Reading a Minibinder Interface on Ribosomal Protein bL25

The target is bL25, a protein of the large ribosomal subunit, here from Bacteroidota; in bacteria, this family binds 5S ribosomal RNA. The binder is a minibinder of 63 residues with three helices.

Target sequence: MKSVSISGSPRENVGKRDAKEQRKNGMIPCVLYGGEKQYQFVVAKNEFKNLIYTPEVKYAVISIDGKEIPAILQASQFHPITDELLHVDFLEILENKPVTIALPIKIMGTSPGVLRGGKLVKKVRKLKVRGMLNDIPEFIPVDISGLDIDNSVKVNELKIDNITFVENPNAIVTMVLSTRNVEEAPTEEA
Starting binder sequence: NPLPPIEAAEFRRILRHRLRRLERRGFSEAQRRRARRLAEEEKGAFRSPADLAEFFREFIAAQ

Computed backbone of the complex, before any changes:
Amino acid sequence: MKSVSISGSPRENVGKRDAKEQRKNGMIPCVLYGGEKQYQFVVAKNEFKNLIYTPEVKYAVISIDGKEIPAILQASQFHPITDELLHVDFLEILENKPVTIALPIKIMGTSPGVLRGGKLVKKVRKLKVRGMLNDIPEFIPVDISGLDIDNSVKVNELKIDNITFVENPNAIVTMVLSTRNVEEAPTEEA
Amino acid sequence: NPLPPIEAAEFRRILRHRLRRLERRGFSEAQRRRARRLAEEEKGAFRSPADLAEFFREFIAAQ
């Protein structure tokens, strides 16, 4: 799993008024927890380009108080009207402790059902996994090479070494639906 | 368990709102059509307005 370096400046004041002032100056209030110490700091808005404003899932290496602290993006808050980033929560990554993170799925291969005119439908955009940081991939590959019309891929059919899915194992990830344009095949219907 | 997908009427309303925001930000008609097409292809996977907001933030960054 790839990382993004970000620079944090400690906050001396942590109230609503200071938060508004920081955002006015292009700085985003952040908190880091889950380790020995909780940090309250700010990060320049543009530093989130490669961490939040990307479909790729990465962890952060936060430079704060002369330390470099690895952390995962735990939560982000956006303004409901302007869609501006308001606040970010980070969870410190601890050695020998697994992390839980939502990863995007990536469709791999070509479905015979789609080639016959079926429609591929994604039922989820991301799936939660748990594992050690070094075992967590950048995305969850979903192979559709075996999918024909009315077939699906469920969570329990996905295999990634040294990780577990934190999802309903019977949940559908993707499927191929029949359309009125489906090419008729001389199938003996299994 | 997972929430159901956004209902069709709500999806259309949110999608229209997001596409108008792209237009106001100066995105071309071609870019807005691509955003609509991509969002429609994943219609069954959006479970909240926040999911669509995230989709559009990612779309914008990829442009």
């Amino acid at each position: 799993m790839k990382s993004v370096s970000i620079s944090g400046s400690p906050r001396e004041n942590v109230g609503k008024r200071d938060a508004k002032e920081q955002r006015k100056n292009g700085m985003i209030p952040c908190v880091l927890y889950g380790g020995e110490k909780q940090y309250q700091f700010v990060v320049a808005k543009n530093e989130f380009k490669n961490l939040i404003y990307t479909p790729e899932v990465k962890y952060a290496v936060i430079s704060i108080d002369g330390k470099e602290i690895p952390a995962i993006l735990q939560a982000s808050q956006f303004h409901p009207i302007t869609d501006e980033l308001l606040h970010v929560d980070f969870l410190e990554i601890l050695e020998n402790k697994p992390v839980t993170i939502a990863l995007p799925i990536k469709i791999m291969g070509t479905s015979p059902g789609v080639l016959r005119g079926g429609k591929l439908v994604k039922k989820v955009r991301k799936l939660k996994v748990r594992g050690m940081l070094n075992d967590i991939p950048e995305f969850i590959p979903v192979d559709i090479s075996g999918l024909d019309i009315d077939n699906s891929v469920k969570v329990n059919e996905l295999k990634i070494d040294n990780i577990t899915f934190v999802e309903n194992p019977n949940a559908i990830v993707t499927m191929v639906l029949s359309t009125r344009n489906v090419e008729e095949a001389p199938t003996e219907e299994a | 368990n997972p929430l159901p997908p956004i209902e069709a009427a709500e999806f259309r309303r949110i999608l229209r709102h997001r596409l108008r925001r792209l237009e106001r930000r100066g995105f071309s008609e071609a870019q807005r059509r691509r955003a609509r097409r991509l969002a429609e292809e994943e219609k069954g996977a959006f479970r909240s307005p926040a999911d669509l907001a995230e989709f559009f933030r990612e779309f914008i960054a990829a442009q």

The site combines strands and loops of the target. One stretch, K122 to K126, is rich in positive charge. Beside it lie Y53, T54 and P55 in a loop, F78 in a strand, and the acidic D83 in another loop. The starting binder sets R18 and R57 against D83, and E42, E54 and E58 against the basic stretch, while A45 and F46 sit close to the target's K123, V124 and R125. All structures and binding outcomes here are computed from models, and none has been tested by experiment.

At each step, ask what the change does to the contacts, then commit to a guess. The incumbent is the best design so far, and every mutant is compared with it.

1. Three loop positions change in the starting binder: N1G and E7P near the N-terminus, and R47N just after helix 2. Does the N1G, E7P, R47N mutant enhance binding to the target?
Result: Yes, it is predicted to enhance binding, and it becomes the incumbent. The contacts don't explain why. R47 hydrogen-bonds to the backbone of the target's K123, whereas N47 only grazes K123 and V124. Position 1 keeps a faint touch on N168, and position 7 has no steady contact before or after.

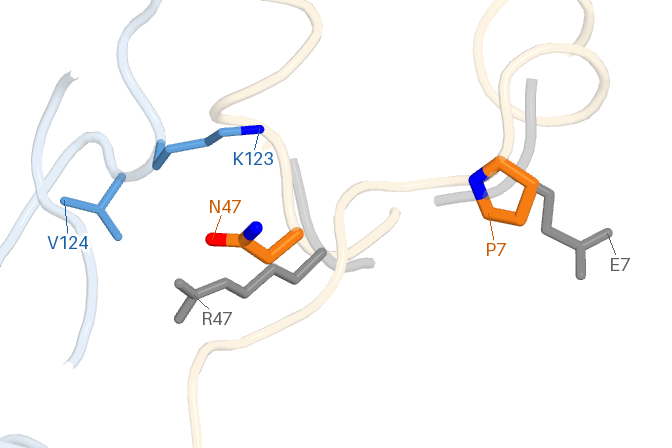
Close-up of binder changes R47N and E7P near target residues K123 and V124, with the old side chains gray, the new ones orange and the target blue. Here and below, any dashes link polar atoms that lie close in one sampled model; the text follows the consensus of the predictions, so the two can differ.

2. Next come H17R in helix 1 and G44E near the end of helix 2. Do they make this binder a better binder?
Result: Yes, by prediction they do, and both are carried forward. Position 17 meets nothing steady on the target in either form. G44 lightly touches K122 and K123; E44 rests against V121 and forms a salt bridge with K123. A likely reason is that glycine has no side chain to offer, while glutamate brings a negative charge to a basic strand.

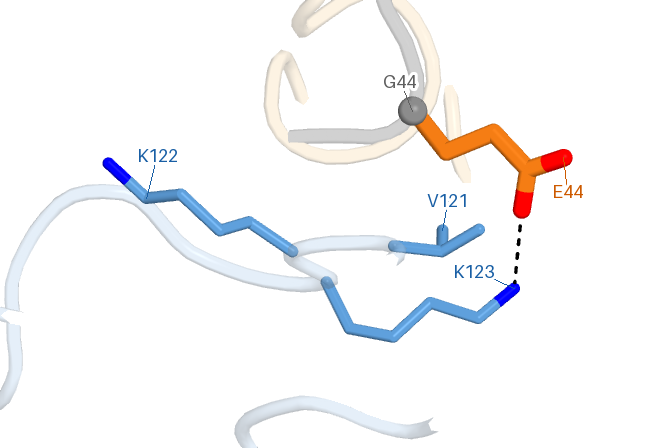
Close-up of binder change G44E beside target residues V121, K122 and K123.

3. Now helix 3, with D51N and F55Q. Does this mutant outperform the incumbent at binding?
Result: No, it is predicted to underperform by a wide margin, and the incumbent stays. Position 51 makes the same slight contact with the target's R125 either way. F55 lies firmly against R125, while Q55 only brushes it. The loss plausibly reflects swapping a large aromatic ring for a smaller polar chain.

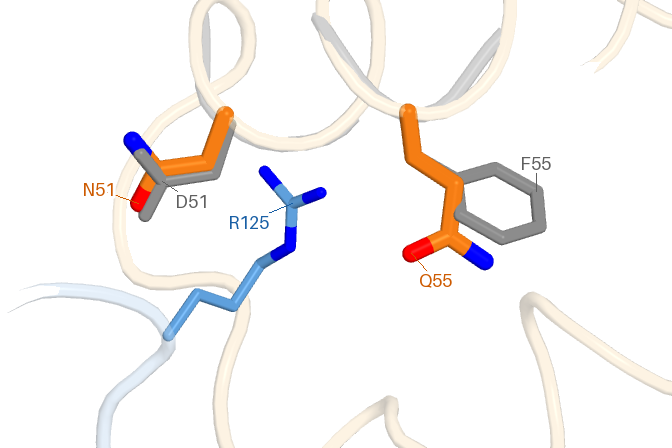
Close-up of binder changes D51N and F55Q near target residue R125.

4. Consider G1R at the N-terminus with A45I at the end of helix 2. Is the pair harmful or helpful?
Result: Harmful, apparently, and the predicted loss is large; the incumbent stays. A45 nestles against K122, K123 and V124, and its backbone hydrogen-bonds to the backbone of K122. G1 only skims N168 and A171. The mutant has no reliably modeled placement, so its new contacts can't be read. Isoleucine may simply be too bulky where alanine sits so close, though G1R could share the blame.

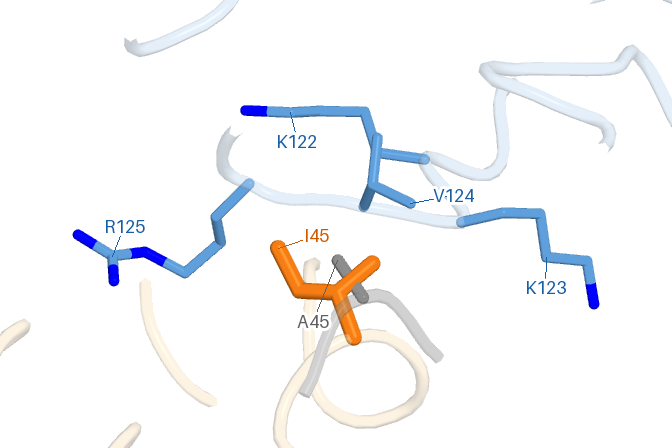
Close-up of binder change A45I near target residues K122, K123, V124 and R125.

5. Three helices change at once: R18Q in helix 1, E44V in helix 2 and D51Y in helix 3. Is predicted binding preserved, improved or reduced?
Result: Reduced, and greatly; the mutant is dropped. R18 has a salt bridge with the target's D83, and Q18 finds no steady partner. V44 keeps only light touches on V121, K122 and K123, without the salt bridge to K123. Y51 gains contact with K126. Binder residue R21 picks up D83 but gives up its hydrogen bond to the backbone of I81. Losing the positive charge at 18 may contribute, but the three changes can't be separated.

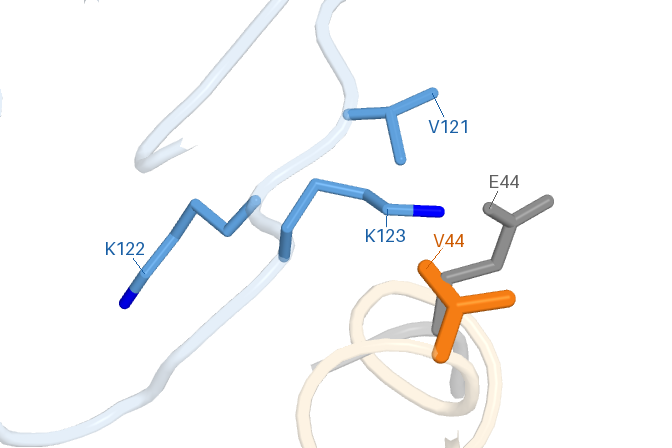
Close-up of binder change E44V beside target residues V121, K122 and K123.

6. Take R18G in helix 1 with E54D and E58P in helix 3. Does this mutant enhance binding to the target?
Result: No, it is predicted to reduce binding severely, and the incumbent stands. G18 loses the salt bridge with D83, and D54 loses the one E54 makes with K126. P58 still lies on T54 and P55 but no longer pairs with R125, and R57 loses its packing against D83. Aspartate is shorter than glutamate, which may be why D54 misses K126; how much each change costs is unknown.

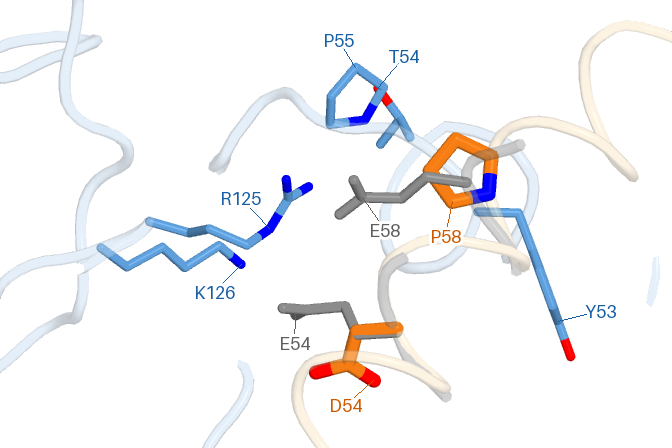
Close-up of binder changes E58P and E54D near target residues Y53, T54, P55, R125 and K126.

7. Here are R18K in helix 1, E44G in helix 2 and N47R in the following loop. Do they make this binder a better binder?
Result: No, a worse one by prediction, though the drop is less severe than the previous one; the incumbent remains. K18 has no steady contact, G44 retains only faint touches on K122 and K123, and R47 lacks the hydrogen bond that N47 makes to the backbone of K123. One inference is that positive charge alone does not let lysine replace R18, but the other two losses may matter as much.

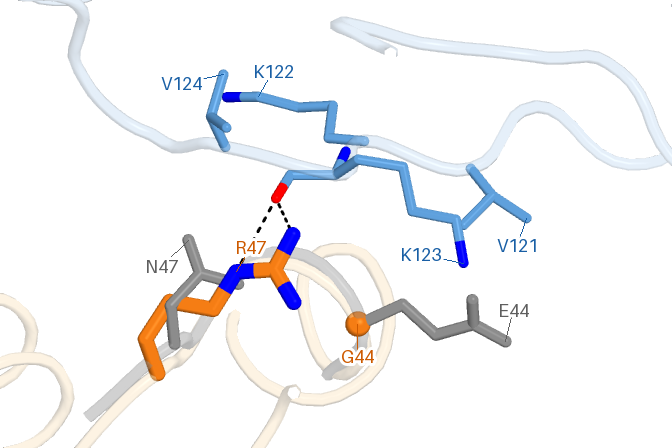
Close-up of binder changes E44G and N47R near target residues V121, K122, K123 and V124.

8. Two glutamates in helix 2 are shortened by one carbon: E42D and E44D. Does this mutant outperform the incumbent at binding?
Result: No, the two are predicted to perform about alike, so the incumbent is kept. D42 holds both its packing and its salt bridge with K122. D44 still rests on V121 but lets go of K123. This suggests that the E44–K123 salt bridge is not essential here.

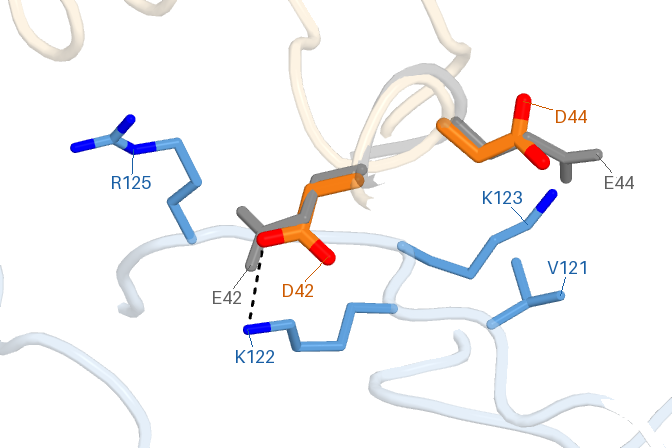
Close-up of binder changes E44D and E42D near target residues V121, K122, K123 and R125.

9. P2V alters the N-terminal loop, and R57Y alters helix 3. Is the pair harmful or helpful?
Result: Harmful, apparently, with a large predicted loss; the incumbent stays. Y57 still covers Y53, F78 and D83, but the salt bridge between R57 and D83 is gone. V2 touches K123 and I172 as weakly as P2 touches A171 and I172. The likeliest reason is that tyrosine, being neutral, cannot pair with the acidic D83.

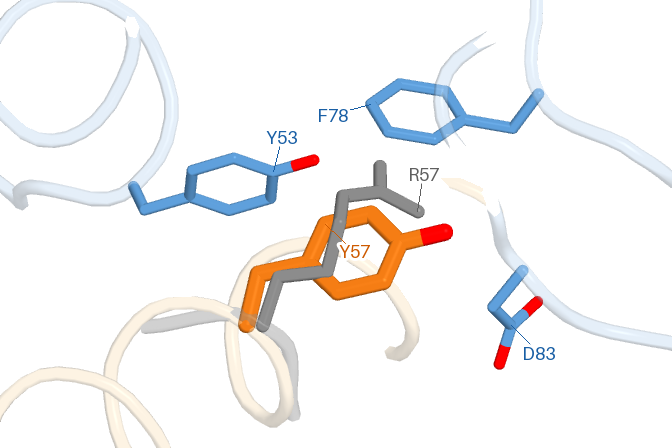
Close-up of binder change R57Y near target residues Y53, F78 and D83.

10. One change falls in each helix: R18E, E42S and E58M. Is predicted binding preserved, improved or reduced?
Result: Reduced, by a large margin, and the incumbent holds. It has R18 paired with D83, E42 with K122, and E58 with R125 while resting on T54 and P55. The mutant's position on the target is too uncertain to show what replaces these. E18 would put a negative charge near the negative D83, a plausible source of repulsion, but the three effects remain tangled.

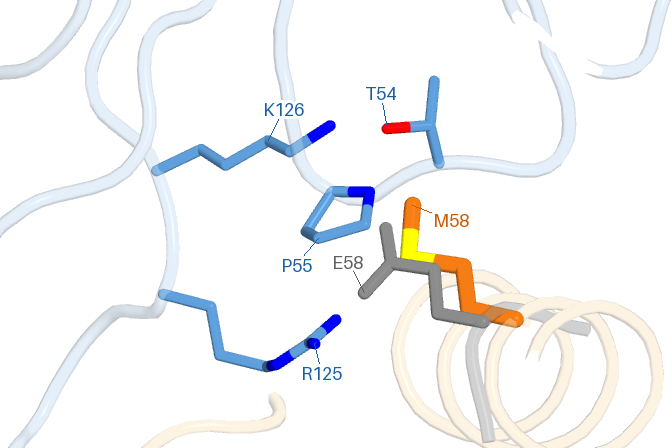
Binder change E58M laid onto the earlier design's pose, near target residues T54, P55, R125 and K126.

11. Helix 3 again, with D51R and R57S. Does this mutant enhance binding to the target?
Result: No, it is predicted to reduce binding greatly, and the incumbent stays. R57 spans Y53, F78 and D83, and also pairs with D83; D51 merely grazes R125. The model gives no dependable placement for the mutant. Serine is small and uncharged, so it probably cannot do the work of R57, though D51R may add to the harm.

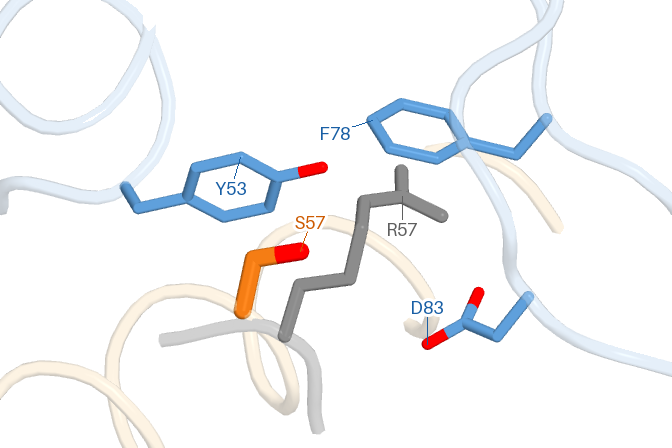
Close-up of binder change R57S near target residues Y53, F78 and D83.

12. E42W in helix 2 joins E58V in helix 3. Do they make this binder a better binder?
Result: No, a much worse one by prediction, and neither is kept. E42 lies on K122 and pairs with it; E58 lies on T54 and P55 and pairs with R125. Again the mutant's contacts cannot be trusted. Tryptophan has no negative charge to offer K122, which may be part of the problem, but the pair does not reveal which change matters more.

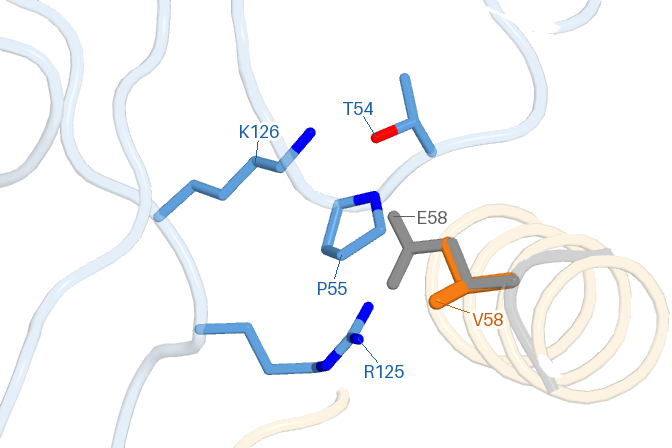
Binder change E58V laid onto the earlier design's pose, near target residues T54, P55, R125 and K126.

13. P2D in the N-terminal loop comes with E58I in helix 3. Does this mutant outperform the incumbent at binding?
Result: Yes, it is predicted to outperform, and it becomes the new incumbent. D2 gains packing and a hydrogen bond with the target's N168, and neighboring L3 now rests on A171. I58 gives up the salt bridge with R125 but adds Y53 to its contacts with T54 and P55. A nonpolar side chain plausibly suits Y53 and P55, yet the gain belongs to the pair, since neither change is tested alone.

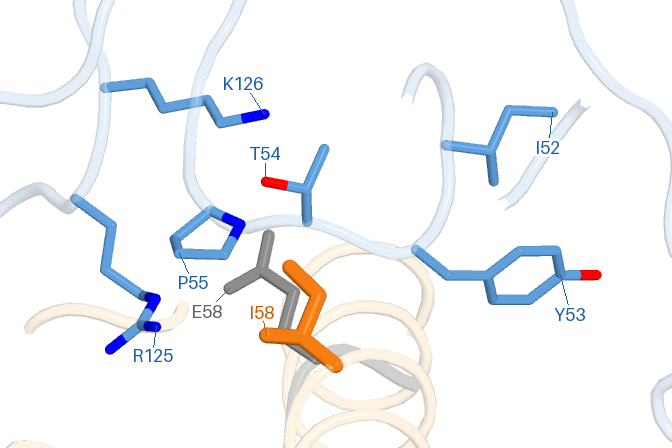
Close-up of binder change E58I near target residues I52, Y53, T54, P55, R125 and K126.

14. R18F and L19E alter helix 1, and A35G alters helix 2. Is this trio harmful or helpful?
Result: Harmful, apparently, and the predicted loss is large; the incumbent stays. Only R18 has a steady target contact to lose, its salt bridge with D83. The mutant has no trustworthy modeled placement. Phenylalanine carries no charge to pair with D83, a likely factor, although L19E and A35G could do harm without touching the target.

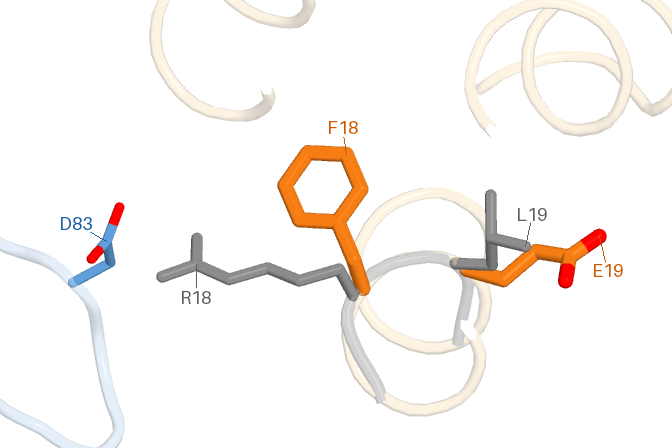
Binder changes R18F and L19E laid onto the earlier design's pose, near target residue D83.

15. L3N changes the N-terminal loop, and E44V returns in helix 2. Is predicted binding preserved, improved or reduced?
Result: Preserved, roughly, so the incumbent is kept. N3 stays on V124 and exchanges A171 for a hydrogen bond with E167. V44 loses the salt bridge with K123 and touches the strand only lightly, while A45 loses its backbone hydrogen bond with K122 and its packing on K123. A polar contact gained at position 3 may offset some of these losses.

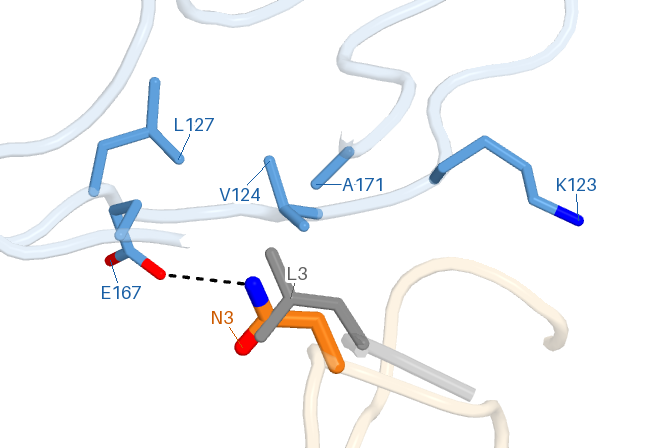
Close-up of binder change L3N near target residues K123, V124, L127, E167 and A171.

16. E42D in helix 2 is paired with E54R in helix 3. Does this mutant enhance binding to the target?
Result: No, it is predicted to reduce binding by a large margin, and the incumbent stays. E42 pairs with K122 and R125, and E54 with K126; the mutant's own contacts cannot be read with confidence. E42D was tolerated alongside E44D, so suspicion falls on E54R, which would set a positive charge near the positive K126.

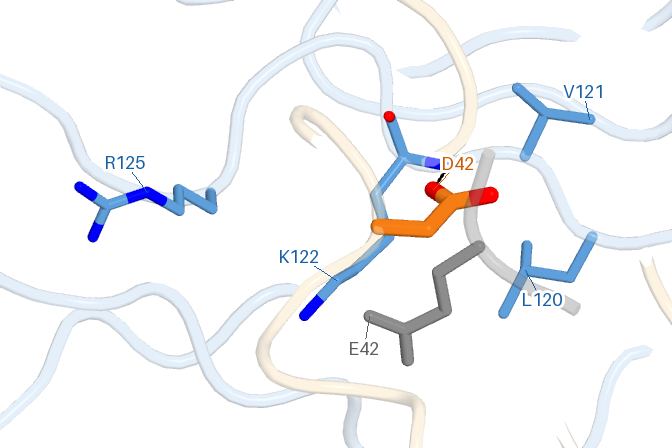
Close-up of binder change E42D near target residues L120, V121, K122 and R125.

The overall best is therefore the mutant carrying P2D and E58I on top of the earlier accepted changes, and it is predicted to bind far better than the starting design.

Final binder sequence: GDLPPIPAAEFRRILRRRLRRLERRGFSEAQRRRARRLAEEEKEAFNSPADLAEFFRIFIAAQ

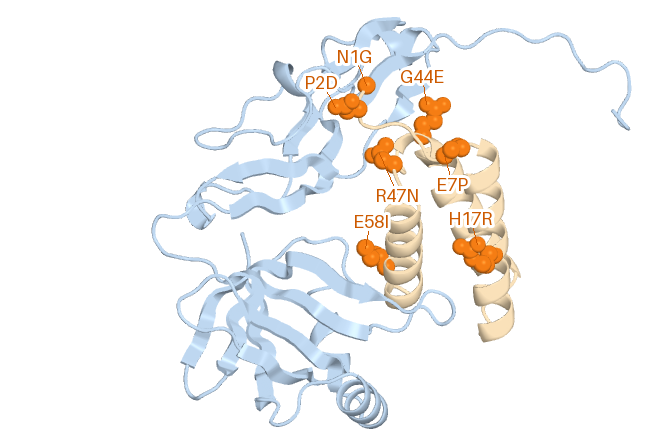
The whole final complex, with the target pale blue, the binder pale orange and the side chains that differ from the start shown as orange spheres.

What does this target want from a binder? The predictions favor arginine at 18 and 57, facing the acidic D83. Every replacement tried at either position sits in a losing mutant, including lysine at 18 and tyrosine at 57, though always with other changes. Against the basic stretch they favor acids: glutamate at 54, where both aspartate and arginine appear in heavy losses, and glutamate or aspartate at 42. Glutamate at 44 also fits, but its salt bridge looks dispensable, as aspartate and, alongside L3N, valine roughly hold level.

Close to the strand, the predictions favor keeping small A45 and aromatic F55. At 58, isoleucine suits Y53, T54 and P55, but this is no license for any nonpolar residue: methionine and valine appear in large losses, each beside a change at 42. At the N-terminal edge, aspartate at 2 can reach N168, and position 3 accepts leucine or perhaps asparagine. Above all, avoid removing the charges that face D83 and K126, or reversing them.